# Substitutions in a minibinder against UPF0598 protein CG30010

The starting design was a helical minibinder of 64 residues, modelled against UPF0598 protein CG30010 from Protostomia. All structures and binding effects described here were computed, not measured.

Target sequence, possibly one domain of the protein: MILIHRSMRFILTRFASTLSTPYVQGQSPRKNLREYFYFVDHNGMLFLDDARMKNFTSCFKDKEFLIFFFKRIRPNETERYPEFPYISLCGRERNYIRCDDTPLVFTHVKQMADLKNQNGDGEDAFCYGHAGDLMHLPFKPDKLFMSPQTGRVYHPCEERFGSVGLVMSKLAIEISPRFTFEHGDGKPPTKFEWKGKVHDLDNQWYFKYRSRDDVTTANVDI

Starting binder sequence: LEEAIRGTERAIRITQAAKEAVKRIKGDGEEDAEDKLDAFFDGFRLLKRLQDLLSYLRDVRDNQ

This is the structural model for those sequences.
């Protein structure tokens, strides 16, 4: 008679899950704590991390929900699930967040209602997170950074989002003709035109938060 | 299969109505606010699960 041991099944289940830390949506590792798991894609759309499909039809779209969720995002300092670098703390819920790149993704620029008809000096709003115009920060044209390696564009944001926000690819393509590459395509651009003004780019802010991008001496190790 | 699709569609409508009702509940303390917030988030997560299920069932129907 061959005995099928319950420990054998438990071991096999454990082996199949060693590629990532296993989780169950709504798990409760202790009293008064529930854990949920989310993903933010390169377009800034929010999903359950285990959603069957991750496209426009399956993302969270309700603006009230998104505002609550993003308001509470901060770095994950819990020592649980390090593959989820961010967390949204919502009462008794720990909402772990992993990202394609950054948890904050800028979707469009909105011209601020101001004295535009008279002088045009008002700061534009940089909107993020697909909540229409409801989540935004001041747009700083001189703080745009384009990675020469990826072509991705970034802008500063609050520390709780990791201080670096991705510009959505569609928007980055739309604004890309406004950059000037004084040092060739292998280096970050140095100027950006916005509303008839040419801004000198402060590329140094980016390197405070991201590894130095030494494209002139980069090893091509694959 | 059609019964499962119709049942899922009805569950989505009921869940949407329940979500809106949760928004109208008045809380008188921080503990009531936390319970309301939990219910608020639960409603959106449940809705996403039901929408995923409906999408799957429609794919099965359309590929038979």
């Amino acid at each position: 008679m061959i005995l099928i041991h319950r420990s054998m099944r438990f071991i096999l289940t454990r082996f199949a899950s060693t590629l990532s830390t296993p989780y169950v949506q709504g798990q409760s590792p202790r009293k008064n704590l529930r854990e949920y798991f989310y993903f933010v894609d390169h377009n800034g759309m929010l999903f359950l991390d285990d959603a069957r499909m991750k496209n426009f039809t399956s993302c969270f779209k309700d603006k009230e929900f998104l505002i609550f969720f993003f308001k509470r995002i901060r770095p994950n300092e819990t020592e649980r699930y390090p593959e989820f670098p961010y967390i949204s703390l919502c009462g008794r819920e720990r909402n772990y967040i992993r990202c394609d790149d950054t948890p904050l993704v800028f979707t469009h620029v909105k011209q601020m209602a101001d004295l535009k008809n008279q002088n045009g000096d008002g700061e534009d709003a940089f909107c993020y997170g697909h909540a229409g115009d409801l989540m935004h920060l001041p747009f700083k044209p001189d703080k745009l950074f384009m990675s020469p390696q990826t072509g991705r564009v970034y802008h500063p944001c609050e520390e709780r989002f990791g201080s670096v926000g991705l510009v959505m690819s569609k928007l980055a393509i739309e604004i890309s003709p406004r950059f000037t590459f004084e040092h060739g395509d292998g280096k970050p651009p140095t100027k950006f035109e916005w509303k008839g003004k040419v801004h000198d780019l402060d590329n140094q802010w980016y390197f405070k938060y991201r590894s130095r991008d030494d494209v002139t001496t980069a090893n091509v190790d694959i | 299969l059609e019964e499962a699709i119709r049942g899922t569609e009805r569950a989505i409508r009921i869940t949407q109505a329940a979500k809106e009702a949760v928004k109208r509940i008045k809380g008188d303390g921080e503990e009531d606010a936390e319970d309301k917030l939990d219910a608020f988030f639960d409603g959106f997560r449940l809705l996403k699960r039901l929408q995923d299920l409906l999408s799957y069932l429609r794919d099965v129907r359309d590929n038979q």

The binder met the target mainly through its second helix. Binder F40, F41 and F44 covered an aromatic patch formed by target F60, F65, F68 and F69. Salt bridges surrounded it, linking binder D35 and D38 to target R92, binder R45 to target E93, and binder R49 to target D50. From the first helix, K23 reached target D62.

## R to M at position 45

Binder R45, in the second helix, lay against target Y36 and L48, hydrogen-bonded to Y38 and formed a salt bridge with E93. Methionine made a poorer predicted binder, so the starting design remained the current lead.

The candidate could not be placed reliably on the target. Methionine offers a long nonpolar chain without arginine's charge or hydrogen-bond donors, and losing these was the likely cost.

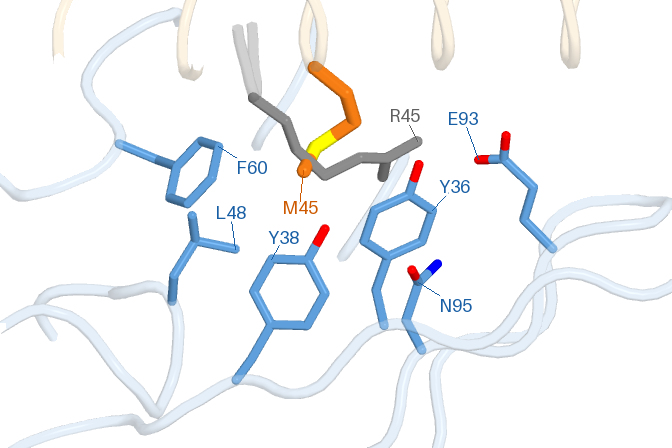
R to M at binder position 45, with the old side chain in gray, the new one in orange, and target residues including Y36, Y38, L48 and E93 in blue. Dashes in these pictures mark polar contacts in a single prediction; the discussion ignores those that don't recur across predictions.

## F to Q at position 44

Binder F44 rested against target F60, D62 and F65. Glutamine was predicted to be strongly deleterious and was not kept.

No trustworthy arrangement of the complex emerged, leaving no new contacts to explain the result. In this sequence background, the interface may have depended on the ring's nonpolar contact.

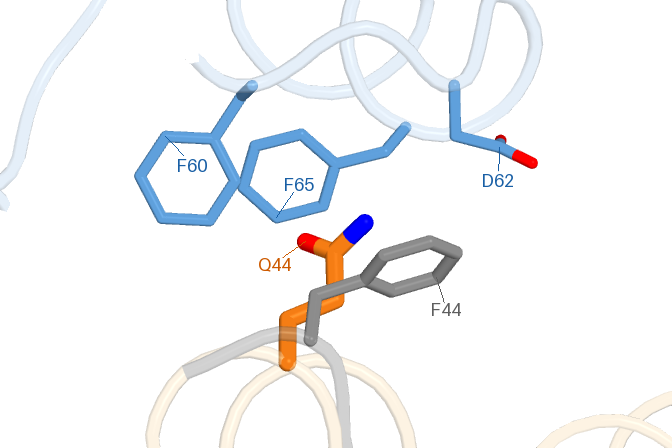
F to Q at binder position 44, with the variant laid onto the earlier design's pose beside target F60, D62 and F65.

## K to V at position 48

Binder K48 touched target F60 and hydrogen-bonded to the backbone of C59, close to the positive charge of target K61. With valine, computed binding went up sharply, and this candidate became the current lead.

V48 nestled against target L48 and F60. Nearby, binder L37 shifted from target C90 to F68, binder R45 reached target F60, and binder Q51 met target T57, while binder F40 and F41 lost target F68 and F69, respectively. Valine probably helped by removing charge repulsion and fitting a compact nonpolar group against nonpolar neighbors.

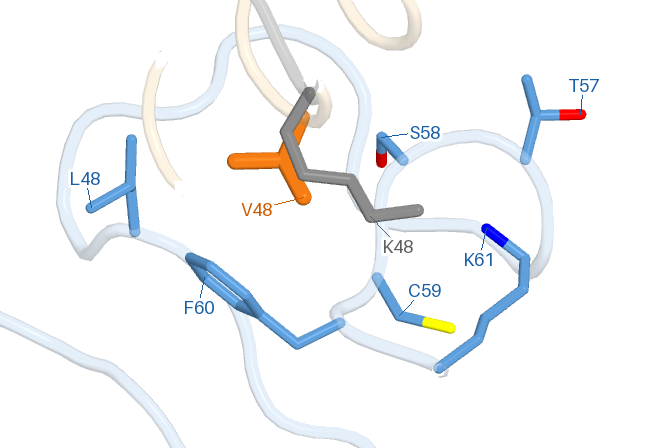
K to V at binder position 48, with target L48, C59, F60 and K61.

## D to F at position 59

In the current lead, binder D59 touched target M53 from near the end of the second helix. Phenylalanine was predicted to be neutral, and aspartate stayed.

The ring touched the same methionine and found no further partner, suggesting that this edge of the interface had little to offer a larger side chain.

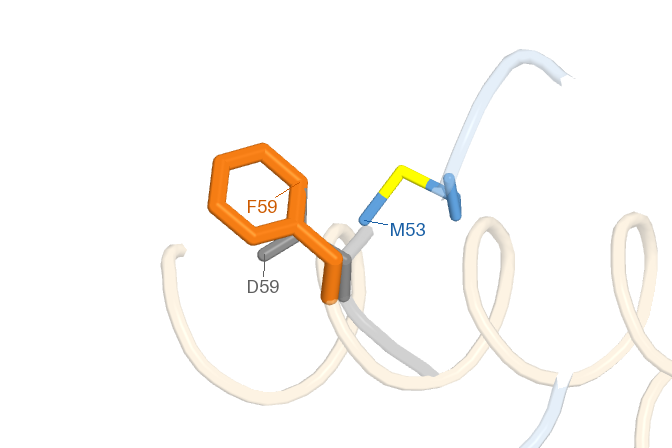
D to F at binder position 59, beside target M53.

## D to Q at position 35

Binder D35 formed a salt bridge with R92 in a target loop. Glutamine left computed binding about level, so the current lead stood.

Q35 made no lasting target contact, and the bridge from binder D38 to target R34 also disappeared. Such ion pairs may contribute little overall, because water competes for both charges.

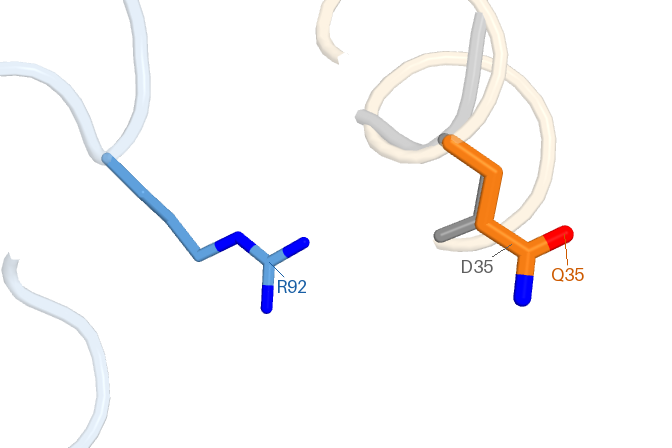
D to Q at binder position 35, beside target R92.

## D to L at position 52

Binder D52 sat against target A51 and R52 and hydrogen-bonded to the loop backbone at R52 and M53. Leucine was predicted to destabilize the complex severely and was not carried forward.

L52 touched target A51 and S58, but the hydrogen bonds were gone. Binder V48, Q51 and S55 also parted from target L48, T57 and M53, respectively, although binder L37 regained target C90. Aspartate can accept hydrogen bonds from backbone amides and leucine's side chain cannot, so D52 probably anchored this stretch of helix to the loop.

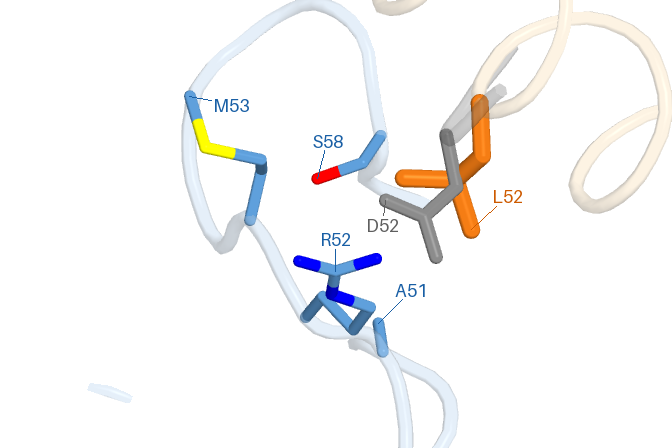
D to L at binder position 52, with target A51, R52, M53 and S58.

## R to N at position 45

Binder R45 now hydrogen-bonded to target Y36 and Y38, lay along Y36, L48 and F60, and paired with E93, despite the nearby positive charge of target R34. With asparagine, computed binding went down steeply, so arginine was retained.

N45 still touched target Y36 and bonded to Y38, but missed L48, F60 and E93. Elsewhere, contacts rearranged, and binder K23 and E34 lost salt bridges. Together with the methionine result, this suggested that the site favored arginine's combination of reach, charge and hydrogen bonding.

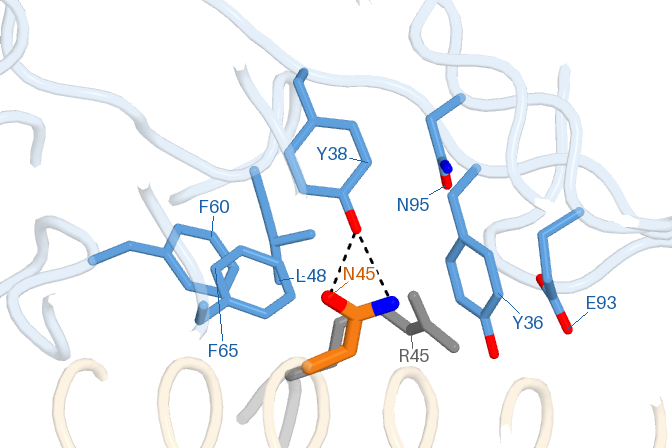
R to N at binder position 45, with target Y36, Y38, L48, F60 and E93.

## F to S at position 44

Binder F44 still contacted target F60, D62 and F65. Serine was predicted to be beneficial, and the candidate carrying S44 and V48 became the current lead.

S44 stayed in touch with target F60 and F65, while binder F40 gained contact with target D62 and binder K23 with target E64. A smaller residue may have let its neighbors settle closer. With V48 a helical turn away, the ring appeared dispensable.

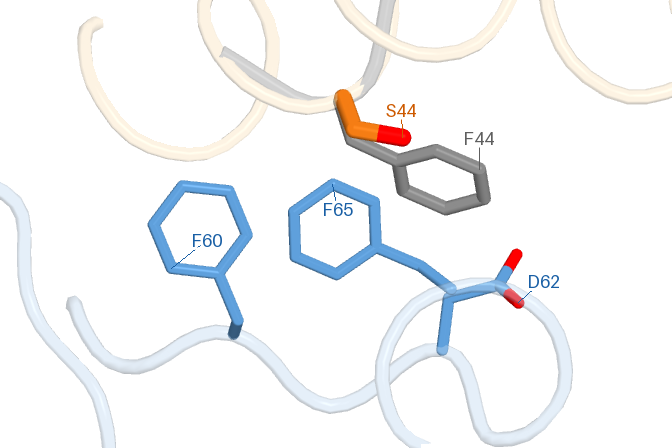
F to S at binder position 44, with target F60, D62 and F65.

## S to Q at position 44

Binder S44 lay against target F60 and F65. Substituting glutamine was predicted to be neutral, and serine remained.

Q44 kept those contacts and added a hydrogen bond to target D62, while binder F40 lost touch with D62, perhaps an even trade. Glutamine had fared much worse alongside binder K48, which suggested that V48 had made position 44 more tolerant. The effect of a substitution can depend on the sequence around it.

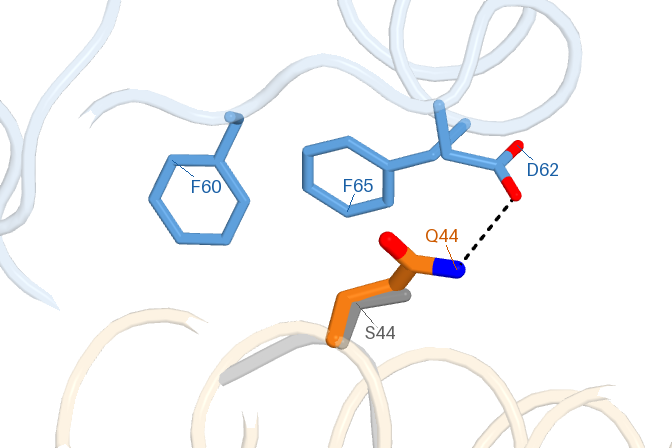
S to Q at binder position 44, with target F60, D62 and F65.

## D to R at position 42

Binder D42 paired with target R34 but also lay near the negative charge of target E93. Reversing its charge with arginine scarcely moved computed binding, and the current lead was unchanged.

R42 sat near the positive target R34, and binder E34 and D38 lost their bridges to target R92. With target charges of both signs nearby, the substitution probably exchanged one repulsion for another.

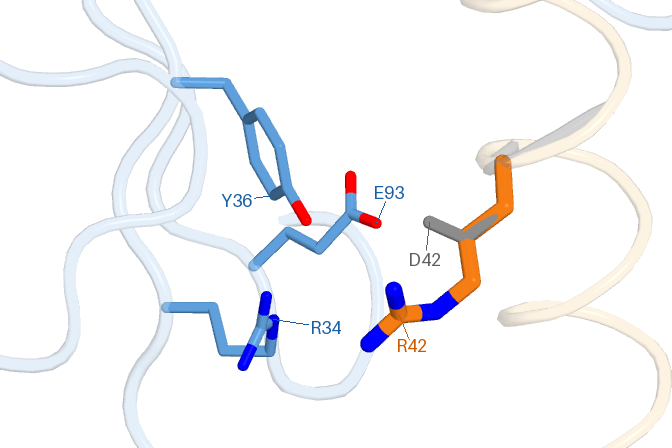
D to R at binder position 42, with target R34, Y36 and E93.

## F to W at position 41

Binder F41 fitted among target F65, F68, C90 and E93. The tryptophan candidate was a poorer predicted binder and was set aside.

W41 kept all these neighbors and added target F69, so the contacts alone did not explain the decline. The larger ring may have crowded the pocket or buried its NH group without a partner.

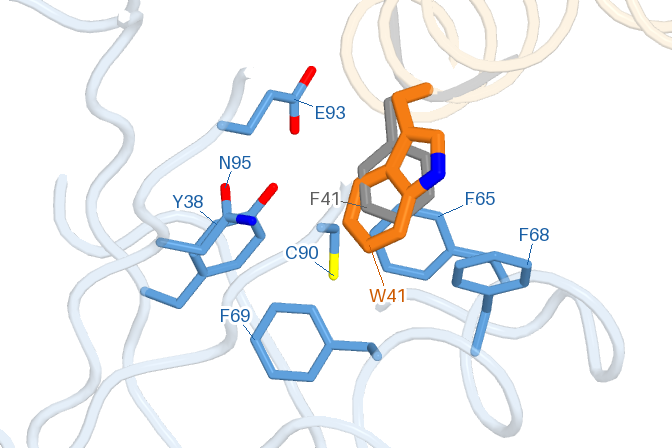
F to W at binder position 41, with target F65, F68, F69, C90 and E93.

## Y to Q at position 56

Binder Y56 leaned on target R52 and M53. Glutamine gave a comparable predicted binder and was not adopted.

Q56 touched the same residues, though binder S55 lost contact with target T57. This position apparently did not require an aromatic ring.

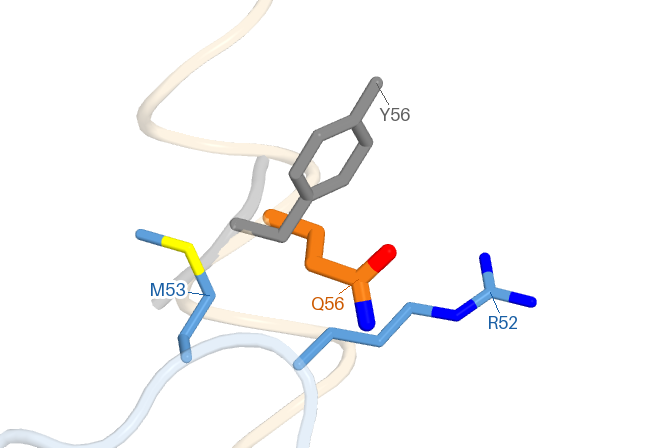
Y to Q at binder position 56, with target R52 and M53.

## K to I at position 19

Binder K19, in the first helix, formed a salt bridge with target D62 in the current lead. Isoleucine was predicted to stabilize the complex, and it joined S44 and V48 in the new current lead.

I19 had no persistent target contact, so the interface offered no direct explanation. An effect on the binder's own helix packing was one possibility.

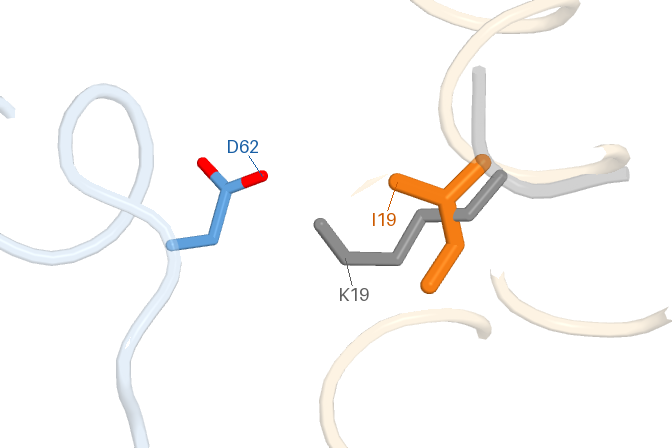
K to I at binder position 19, with target D62.

## E to F at position 20

Binder E20 placed its negative charge near that of target D62. Phenylalanine was predicted to make little difference, so glutamate stayed.

F20 did not consistently reach the target. The repulsion it removed was presumably weak.

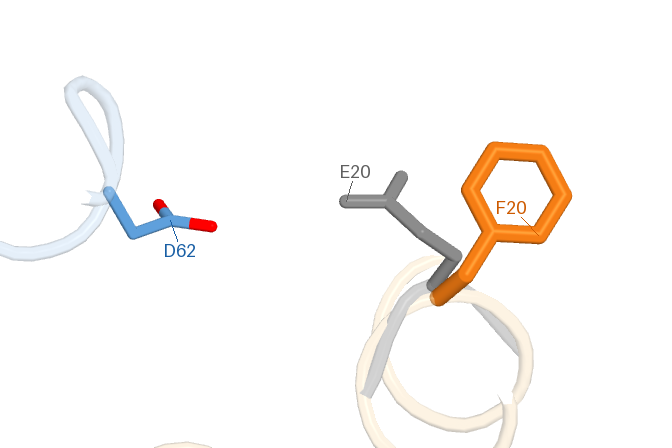
E to F at binder position 20, with target D62.

## D to N at position 38

Binder D38 bridged to target R34 and R92 while lying near the acidic E93. With asparagine, computed binding was essentially unchanged, and the current lead was kept.

N38 lost those bridges and only grazed target E93. Binder E34, however, gained contact with target G91 and a hydrogen bond to the backbone of R92, which may have compensated.

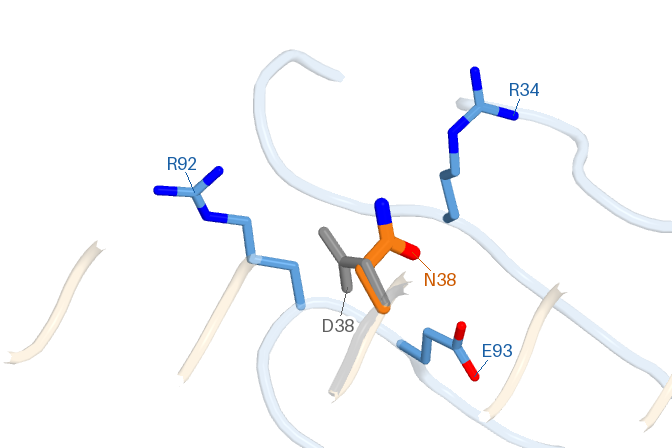
D to N at binder position 38, with target R34, R92 and E93.

## The design carrying I19, S44 and V48

The best candidate overall combined K to V at position 48, F to S at position 44 and K to I at position 19. It was a far better predicted binder than the starting design, and its interface was modelled with confidence.

Final binder sequence: LEEAIRGTERAIRITQAAIEAVKRIKGDGEEDAEDKLDAFFDGSRLLVRLQDLLSYLRDVRDNQ

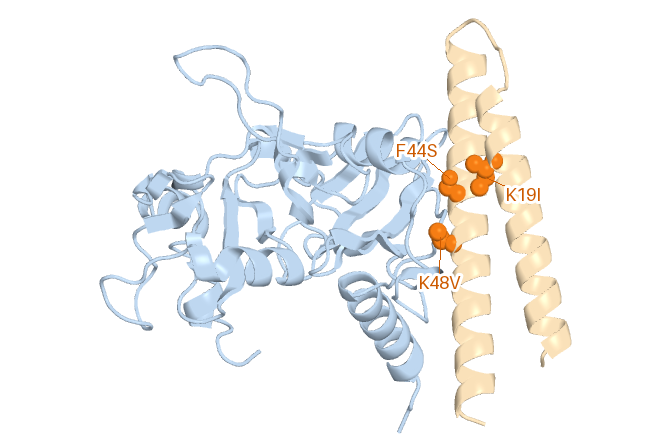
The whole final complex, with the target in pale blue, the binder in pale orange and the side chains that differ from the start as orange spheres.

## What the predictions favored

The predictions favored a helix combining nonpolar contact with well-placed polar anchors. Binder F40 and F41 covered the patch around target F65, with phenylalanine preferred to tryptophan at 41. Binder position 48 favored compact, nonpolar valine against target L48 and F60. With that valine present, serine outperformed phenylalanine at 44, and glutamine did about as well as serine.

The apparent anchors were binder R45, reaching target Y36, Y38 and E93, and binder D52, holding the backbone of target R52 and M53. Binder positions 20, 35, 38, 42, 56 and 59 tolerated the substitutions tried, while 19 favored isoleucine over lysine for reasons the contacts did not reveal. The predictions argued against a lysine at 48 beside target K61, extra bulk at 41, a shorter or uncharged residue at 45, and a nonpolar replacement for the aspartate at 52.